A nanobody against an archaeal monooxygenase

The target is an antibiotic biosynthesis monooxygenase from Euryarchaeota, possibly just one domain of it. The site combines a helical stretch (R71, H72, F76, K77, F80, A81, G84, N85), a strand from D88 to Y92, and loop residues S73 and C87.

Target sequence: MGEDTIFSIGEWTVTPGKEKVFLEKWRDFSQWSLNHINGGRWVYVVQDRERPNKFISFGIWESAEDYAAWRHSTKFKSAFAEFGNLCDKVEYSTSTEVLHRYR

Starting nanobody: QVQLQESGGGLVQAGGSLRLSCAASGRTDSINAMGWFRQAPGKEREFVATIVKLDDLTYYTDSVKGRFTISRDNAKNTVYLQMNSLKPDDTAVYYCAASRPKNLVGKKPSDYDYWGQGTQVTVSS

The predicted pose of the binder on its target:
């Protein structure tokens, strides 16, 4: 991945008891995202091992244009409205890759 | 570094409407969400509504859904709360609040970094 690779990062504090619904909707949204955005590479959602209602999401996009296509889609807007209703708190940011290393 | 000034409070009959305004000044480029909280006598400050920079997504507490509408005028750095079908239970001091860039959705007072002085809304029966 190059200098233009964009990471979309979400920190989700899900309302206790809504974790299953949150994950179901994320699964559907992430499947749509990777199927419909050519430069969508990976989506990860990880759960905090000590606080089960806390999640971190990572989306990896090959370019700013690919990120923008995803970010401005009607699907993004409807999905994030739903996610916000399932959460007590949401933090969101984007970052540029500066280092990766693989085996 | 961010100052918030509310206006538009007052006395209104039940069933009536009011529009609150919150003007932000200072380093407004650091704000990611703006919203309203309210505090009735003897109660804790509670979340009412928020509007976030991300696509102007809006979130409301259940008791105001369908009656209150939050909106933003980016040209004026101002957020509005249109309050319709007001009830005596809506009587409170209403506070404007703002959060820094990472806070997309926050429904607790501790999620907000900047606060206005508050404006009184009184709904008579």
């Amino acid at each position: 991945m190059g200098e233009d690779t964009i990471f979309s990062i979400g920190e989700w504090t899900v309302t206790p008891g809504k974790e299953k619904v949150f994950l179901e909707k994320w699964r559907d949204f992430s499947q749509w995202s990777l199927n419909h955005i050519n430069g969508g590479r990976w989506v990860y959602v990880v759960q905090d091992r000590e606080r089960p209602n806390k999640f971190i999401s990572f989306g990896i996009w090959e370019s700013a244009e690919d990120y923008a296509a995803w970010r401005h889609s009607t699907k993004f807007k409807s999905a994030f409205a739903e996610f916000g209703n399932l959460c007590d708190k949401v933090e969101y940011s984007t970052s540029t890759e500066v280092l990766h290393r693989y085996r | 570094q961010v100052q918030l000034q509310e206006s538009g409070g007052g006395l209104v009959q039940a069933g009536g409407s009011l529009r609150l305004s919150c003007a932000a000044s200072g380093r407004t480029d650091s704000i990611n969400a703006m919203g309203w909280f309210r505090q009735a006598p003897g109660k804790e400050r509670e979340f009412v509504a928020t509007i976030v920079k991300l696509d102007d997504l809006t979130y409301y507490t259940d008791s105001v859904k369908g009656r209150f509408t939050i909106s933003r005028d980016n040209a004026k750095n101002t957020v509005y709360l249109q309050m319709n079908s007001l009830k005596p239970d809506d009587t409170a001091v209403y506070y404007c609040a703002a959060s820094r860039p990472k806070n997309l959705v926050g429904k607790k007072p501790s999620d907000y970094d900047y606060w206005g002085q508050g404006t009184q809304v009184t709904v008579s029966s």

Numbering is sequential along each chain and follows no antibody scheme. Every structure and outcome here is computed, and none is measured in a lab. Each candidate alters the nanobody and is compared with the reference, the best design so far.

Does Y59L make the nanobody stick better to the target? No, predicted binding is worse. In CDR2, Y59 lies against target A81 and G84 and hydrogen-bonds to the backbone of F80. Leucine has neither ring nor hydroxyl, but its placement is too uncertain to show which loss matters.

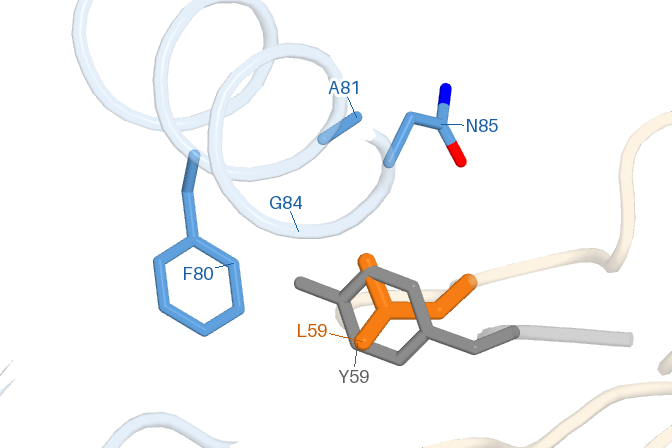
Y59L near target F80, A81, G84 and N85, with the old side chain gray, the new one orange and target residues blue. Here and below, any dashes link polar atoms that lie close in one sampled model; only those that persist from model to model count as bonds in the text.

L104V: keep or toss? Either, as modelled binding is about the same, so the reference stands. This CDR3 leucine touches target F80, V90 and Y92. Valine retains only the Y92 packing and the backbone hydrogen bond to V90, which may matter more than side-chain reach.

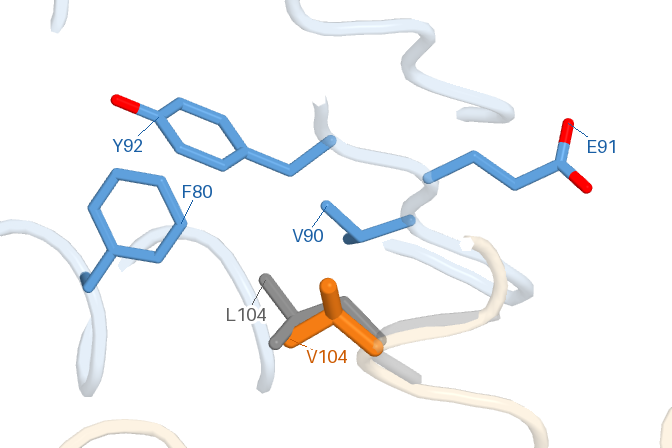
L104V near target F80, V90 and Y92.

If K102F were made, would binding suffer? No, it is predicted to hold steady. This CDR3 position trades contact with target E91 for S93, while its backbone stays bonded to Y92. A main-chain bond needs no particular side chain, which may explain the tolerance. The lysine stays.

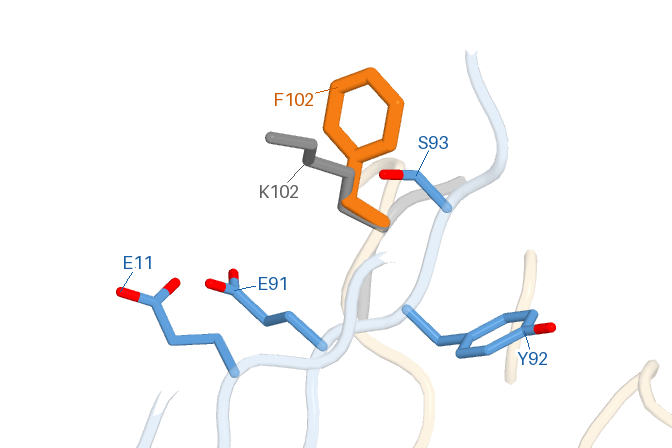
K102F near target E91, Y92 and S93.

Does D55Q tighten the nanobody's hold? Yes, predicted binding improves, and this candidate becomes the reference. The CDR2 aspartate forms a salt bridge with target R71 and touches K77. Glutamine gives up the bridge but hydrogen-bonds to the backbones of target R71 and S73, touches H72 and K77, and bonds to K77 through its own backbone. Its longer, neutral side chain seems to suit these backbone groups better.

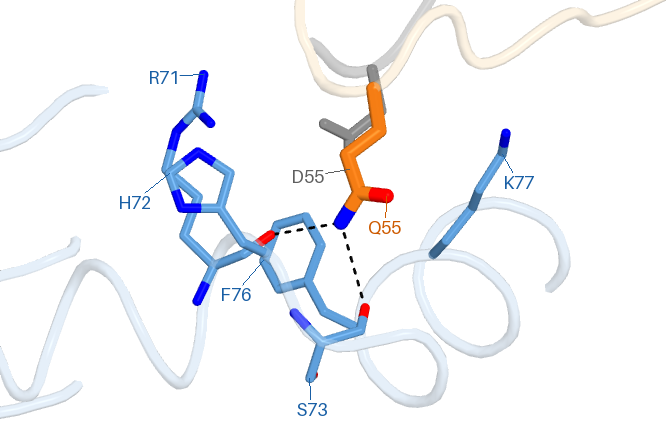
D55Q near target R71, H72, S73 and K77.

Is N103I one to keep or toss? Keep: computed binding improves, and the reference now includes it. The CDR3 asparagine only grazes target V90, whereas isoleucine rests against E91, presumably along its carbon stem. Branched residues also favor strand conformations, which could help here. The gain comes despite nanobody L54 losing touch with target F80.

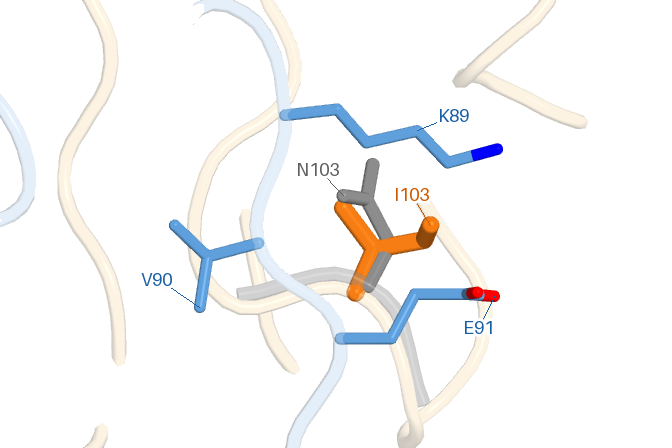
N103I near target V90 and E91.

Would L104M/G106N cost any binding? Yes, binding is expected to suffer. In CDR3, methionine preserves the leucine's contacts with target F80, V90 and Y92. The glycine scarcely reaches target D88, while asparagine leans on K89. These contacts do not explain the decline, and neither change can be blamed alone.

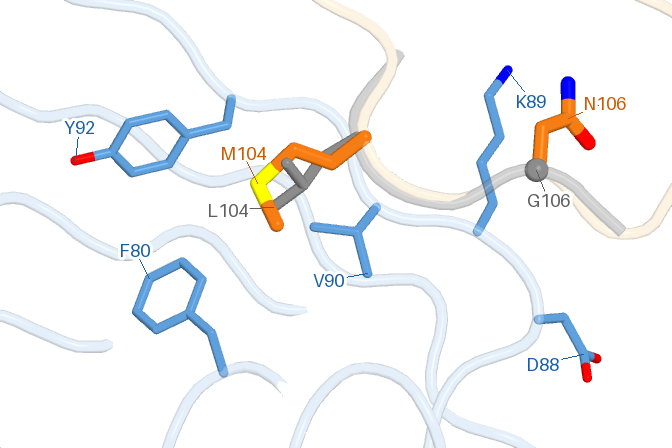
L104M/G106N near target F80, D88, K89, V90 and Y92.

Does L54M improve binding? No, the prediction stays roughly where it is, and so does the reference. The CDR2 leucine sits against target R71 and F76. The longer, flexible methionine also reaches Y92, but that brings no clear benefit here.

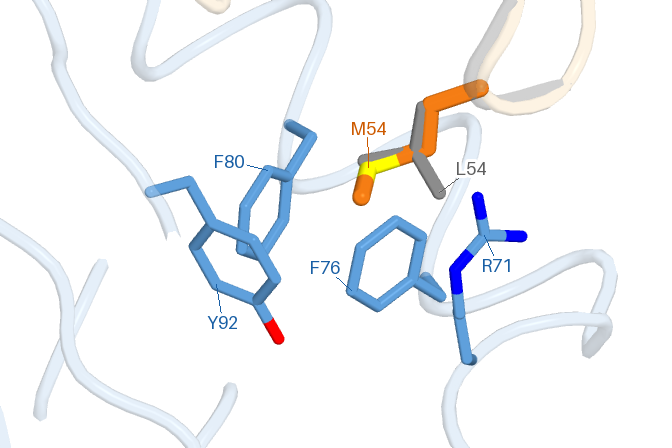
L54M near target R71, F76 and Y92.

Keep or toss Y59T? Toss, because modelled binding worsens. Threonine touches only target G84, giving up the tyrosine's A81 contact and its bond to F80. Despite new contacts elsewhere, nanobody L54, Q55 and L57 each lose an interaction, suggesting that the large ring helps seat CDR2.

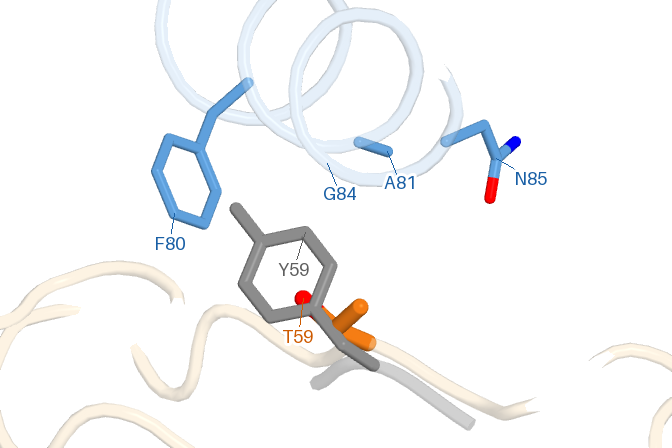
Y59T near target F80, A81 and G84.

If K102L were made, would binding weaken? No, it is predicted to stay level, and the change is not carried forward. Lysine and leucine make the same backbone bond to target Y92. As with phenylalanine, the main chain appears to do the work.

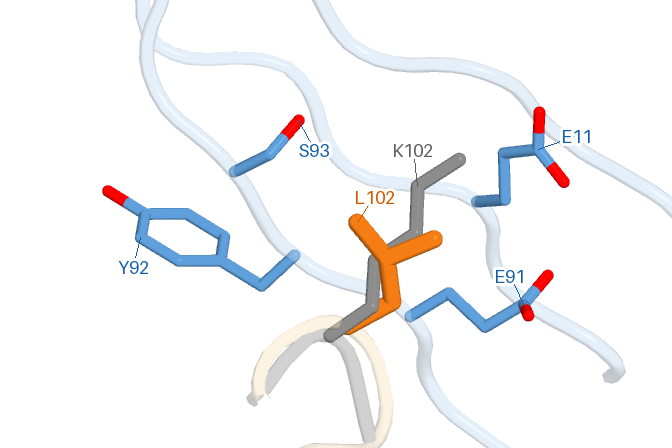
K102L near target E91, Y92 and S93.

Does L57A help the nanobody stick? No, predicted binding falls. This CDR2 leucine covers target K77, F80 and A81, while alanine reaches only A81. Nanobody Q55 also swaps its bonds to target R71 and S73, and its H72 contact, for a contact with F80. The leucine probably both covers greasy surface and steadies the loop.

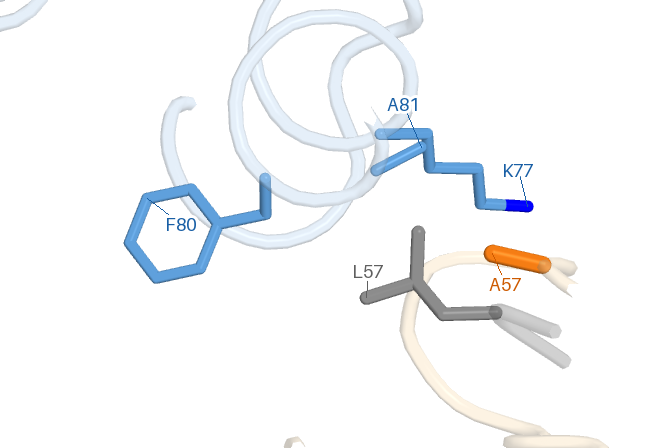
L57A near target K77, F80 and A81.

What about I103D, keep or toss? Toss; computed binding is worse. Where isoleucine packs against target E91, aspartate brings one negative charge close to another, and repulsion is a likely cause.

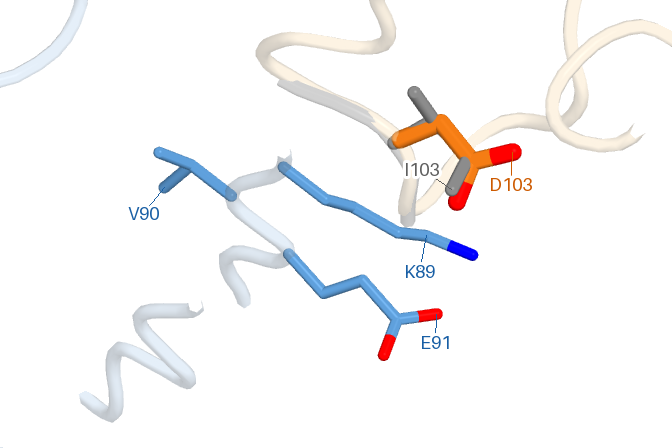
I103D near target K89, V90 and E91.

Would binding suffer with I103G? Yes, it is expected to weaken. Glycine loses the contact with target E91 and merely brushes V90. With no charge involved, this suggests that the isoleucine's bulk or stiffness is useful in itself.

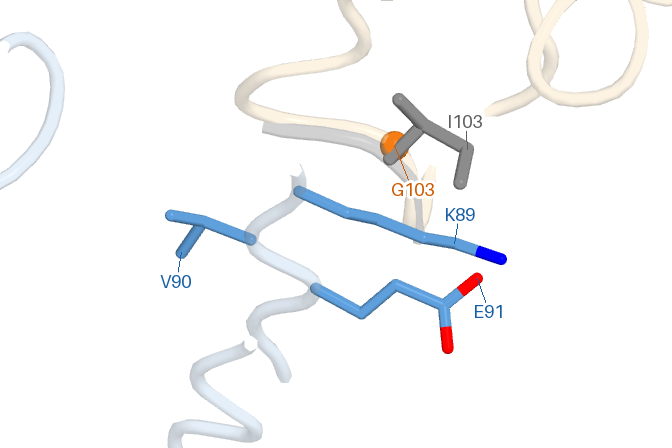
I103G near target K89, V90 and E91.

Does G106H give a better binder? No, predicted binding is far worse. The glycine hardly meets target D88, and histidine only skims D88 and K89, so the contacts offer little explanation. CDR3 may need a backbone bend here that glycine adopts most easily.

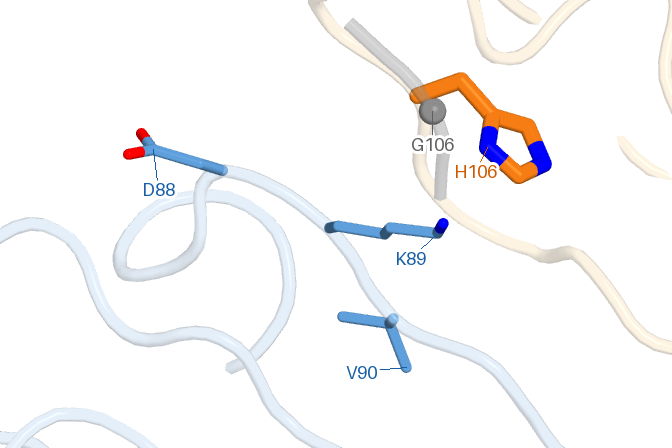
G106H near target D88, K89 and V90.

Y59F: keep or toss? Either, since modelled binding is essentially unaffected; the reference retains tyrosine. Phenylalanine lacks the hydroxyl and loses the bond to target F80, yet still lies against A81 and G84 and adds N85. The flat ring therefore seems more important than the hydrogen bond.

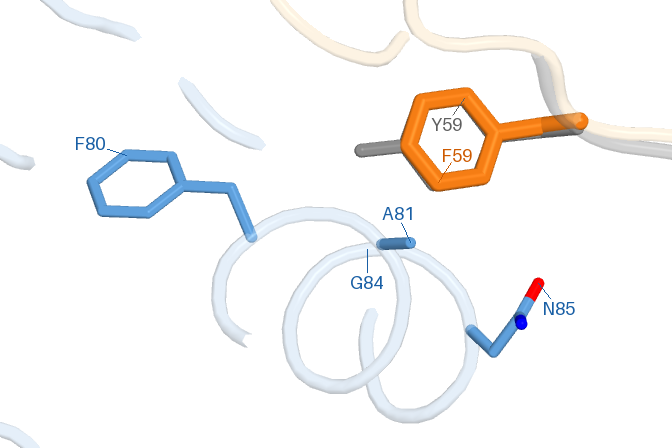
Y59F near target F80, A81, G84 and N85.

If G106L were made, would binding suffer? Yes, and the predicted loss is large. Glycine's faint contact with target D88 gives way to a pose too uncertain to interpret. Every replacement so far, including asparagine in the earlier pair, fits the idea that this spot needs glycine's flexibility or small size.

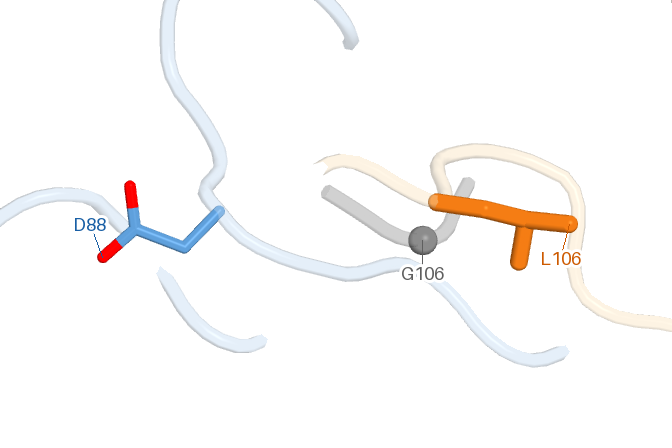
G106L near target D88.

Does N32K strengthen binding? Yes, the prediction improves, making this the new reference. The CDR1 asparagine has no consistent target contact, and lysine only just reaches target Y92. Elsewhere, nanobody Y59 picks up target N85, while nanobody D111 loses its salt bridge to target K89. These shifts do not clearly account for the gain.

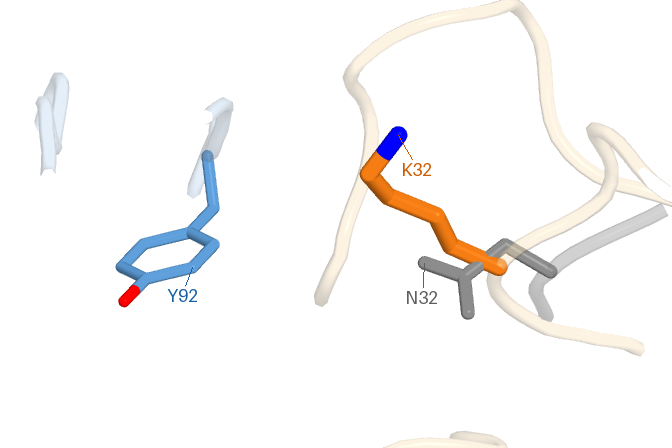
N32K near target Y92.

Keep or toss V52T/L54M? Keep: computed binding improves, and both CDR2 changes enter the reference. Neither valine nor threonine at 52 touches the target steadily. Methionine at 54 adds target Y92 to the leucine's R71, F76 and F80 contacts. L54M alone makes little difference on an earlier reference and V52T is never tried alone, so the gain belongs to the pair.

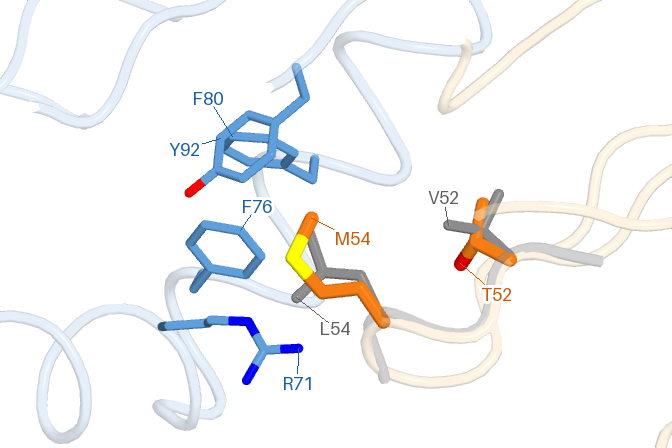
V52T/L54M near target R71, F76, F80 and Y92.

Would Y59I hurt binding? Yes, it is predicted to suffer badly. Isoleucine touches target F80, A81 and G84 but loses the N85 contact and the bond to F80. Nanobody M54 also lets go of target Y92, and nanobody Q55 loses its bonds to R71 and S73. A branched, greasy side chain apparently cannot replace a flat ring here.

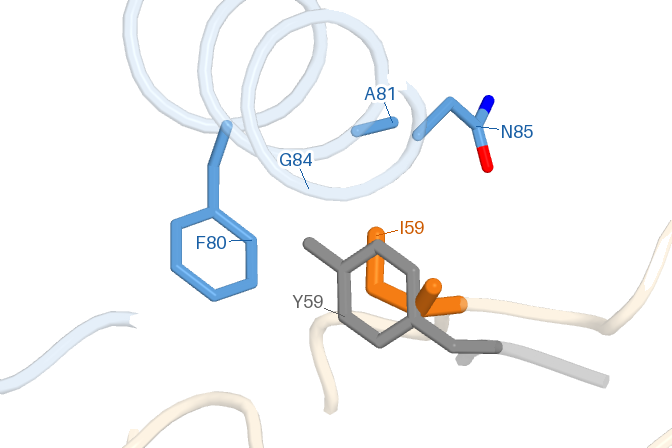
Y59I near target F80, A81, G84 and N85.

Does L57T make the nanobody stick better? No, modelled binding is far worse. Like alanine, the short, polar threonine keeps target A81 but loses K77 and F80. Nanobody Q55 drops its bond to target S73, and nanobody L104 its packing against V90. The leucine's nonpolar reach again looks important.

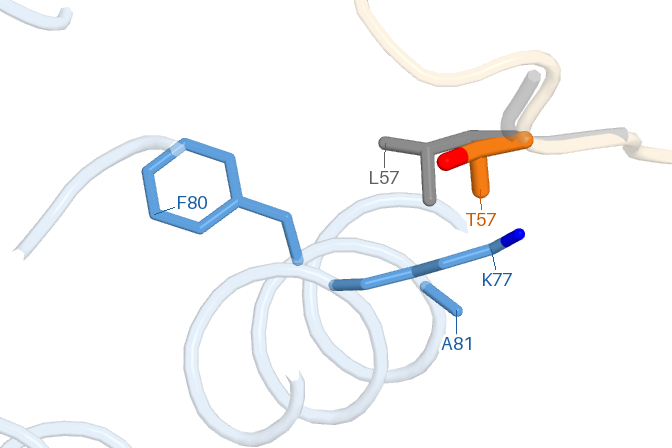
L57T near target K77, F80 and A81.

The best design overall carries N32K/V52T/L54M/D55Q/N103I. It is predicted to bind far better than the starting nanobody, and its interface is modelled with confidence.

Final nanobody: QVQLQESGGGLVQAGGSLRLSCAASGRTDSIKAMGWFRQAPGKEREFVATITKMQDLTYYTDSVKGRFTISRDNAKNTVYLQMNSLKPDDTAVYYCAASRPKILVGKKPSDYDYWGQGTQVTVSS

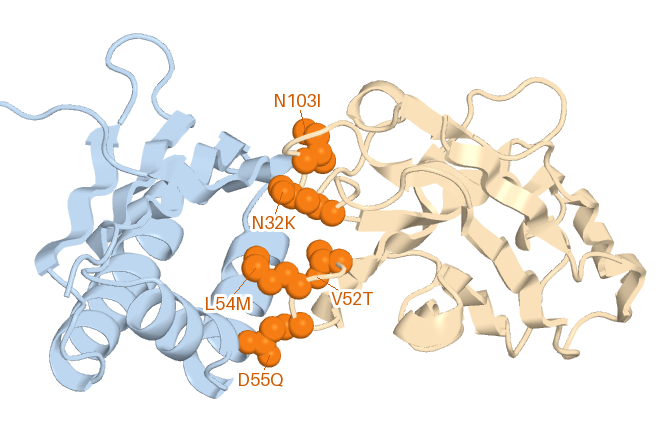
The whole final complex, with the target pale blue, the nanobody pale orange and side chains that differ from the start as orange spheres.

What does this target want from a binder? Along its helical stretch, the predictions favor three CDR2 side chains: glutamine at 55 to bond with the backbone of target R71 and S73, leucine at 57 to cover target K77, F80 and A81, and an aromatic ring at 59 to lie over target A81 and G84. They also favor methionine at 54, against target R71, F76, F80 and Y92, when paired with threonine at 52. Lysine at 32 in CDR1 helps for reasons that remain unclear.

Along the target's strand, the models favor CDR3 backbone pairing, with nanobody 102 bonded to target Y92 and nanobody 104 and 105 to target V90. Nanobody K107, never varied, bonds to the backbone of target G84 and C87. Position 102 tolerates quite different side chains and 104 accepts valine, while 103 does best with isoleucine beside target E91, and 106 with glycine. The predictions argue against short side chains at 57, non-aromatic ones at 59, aspartate or glycine at 103, and bulk at 106.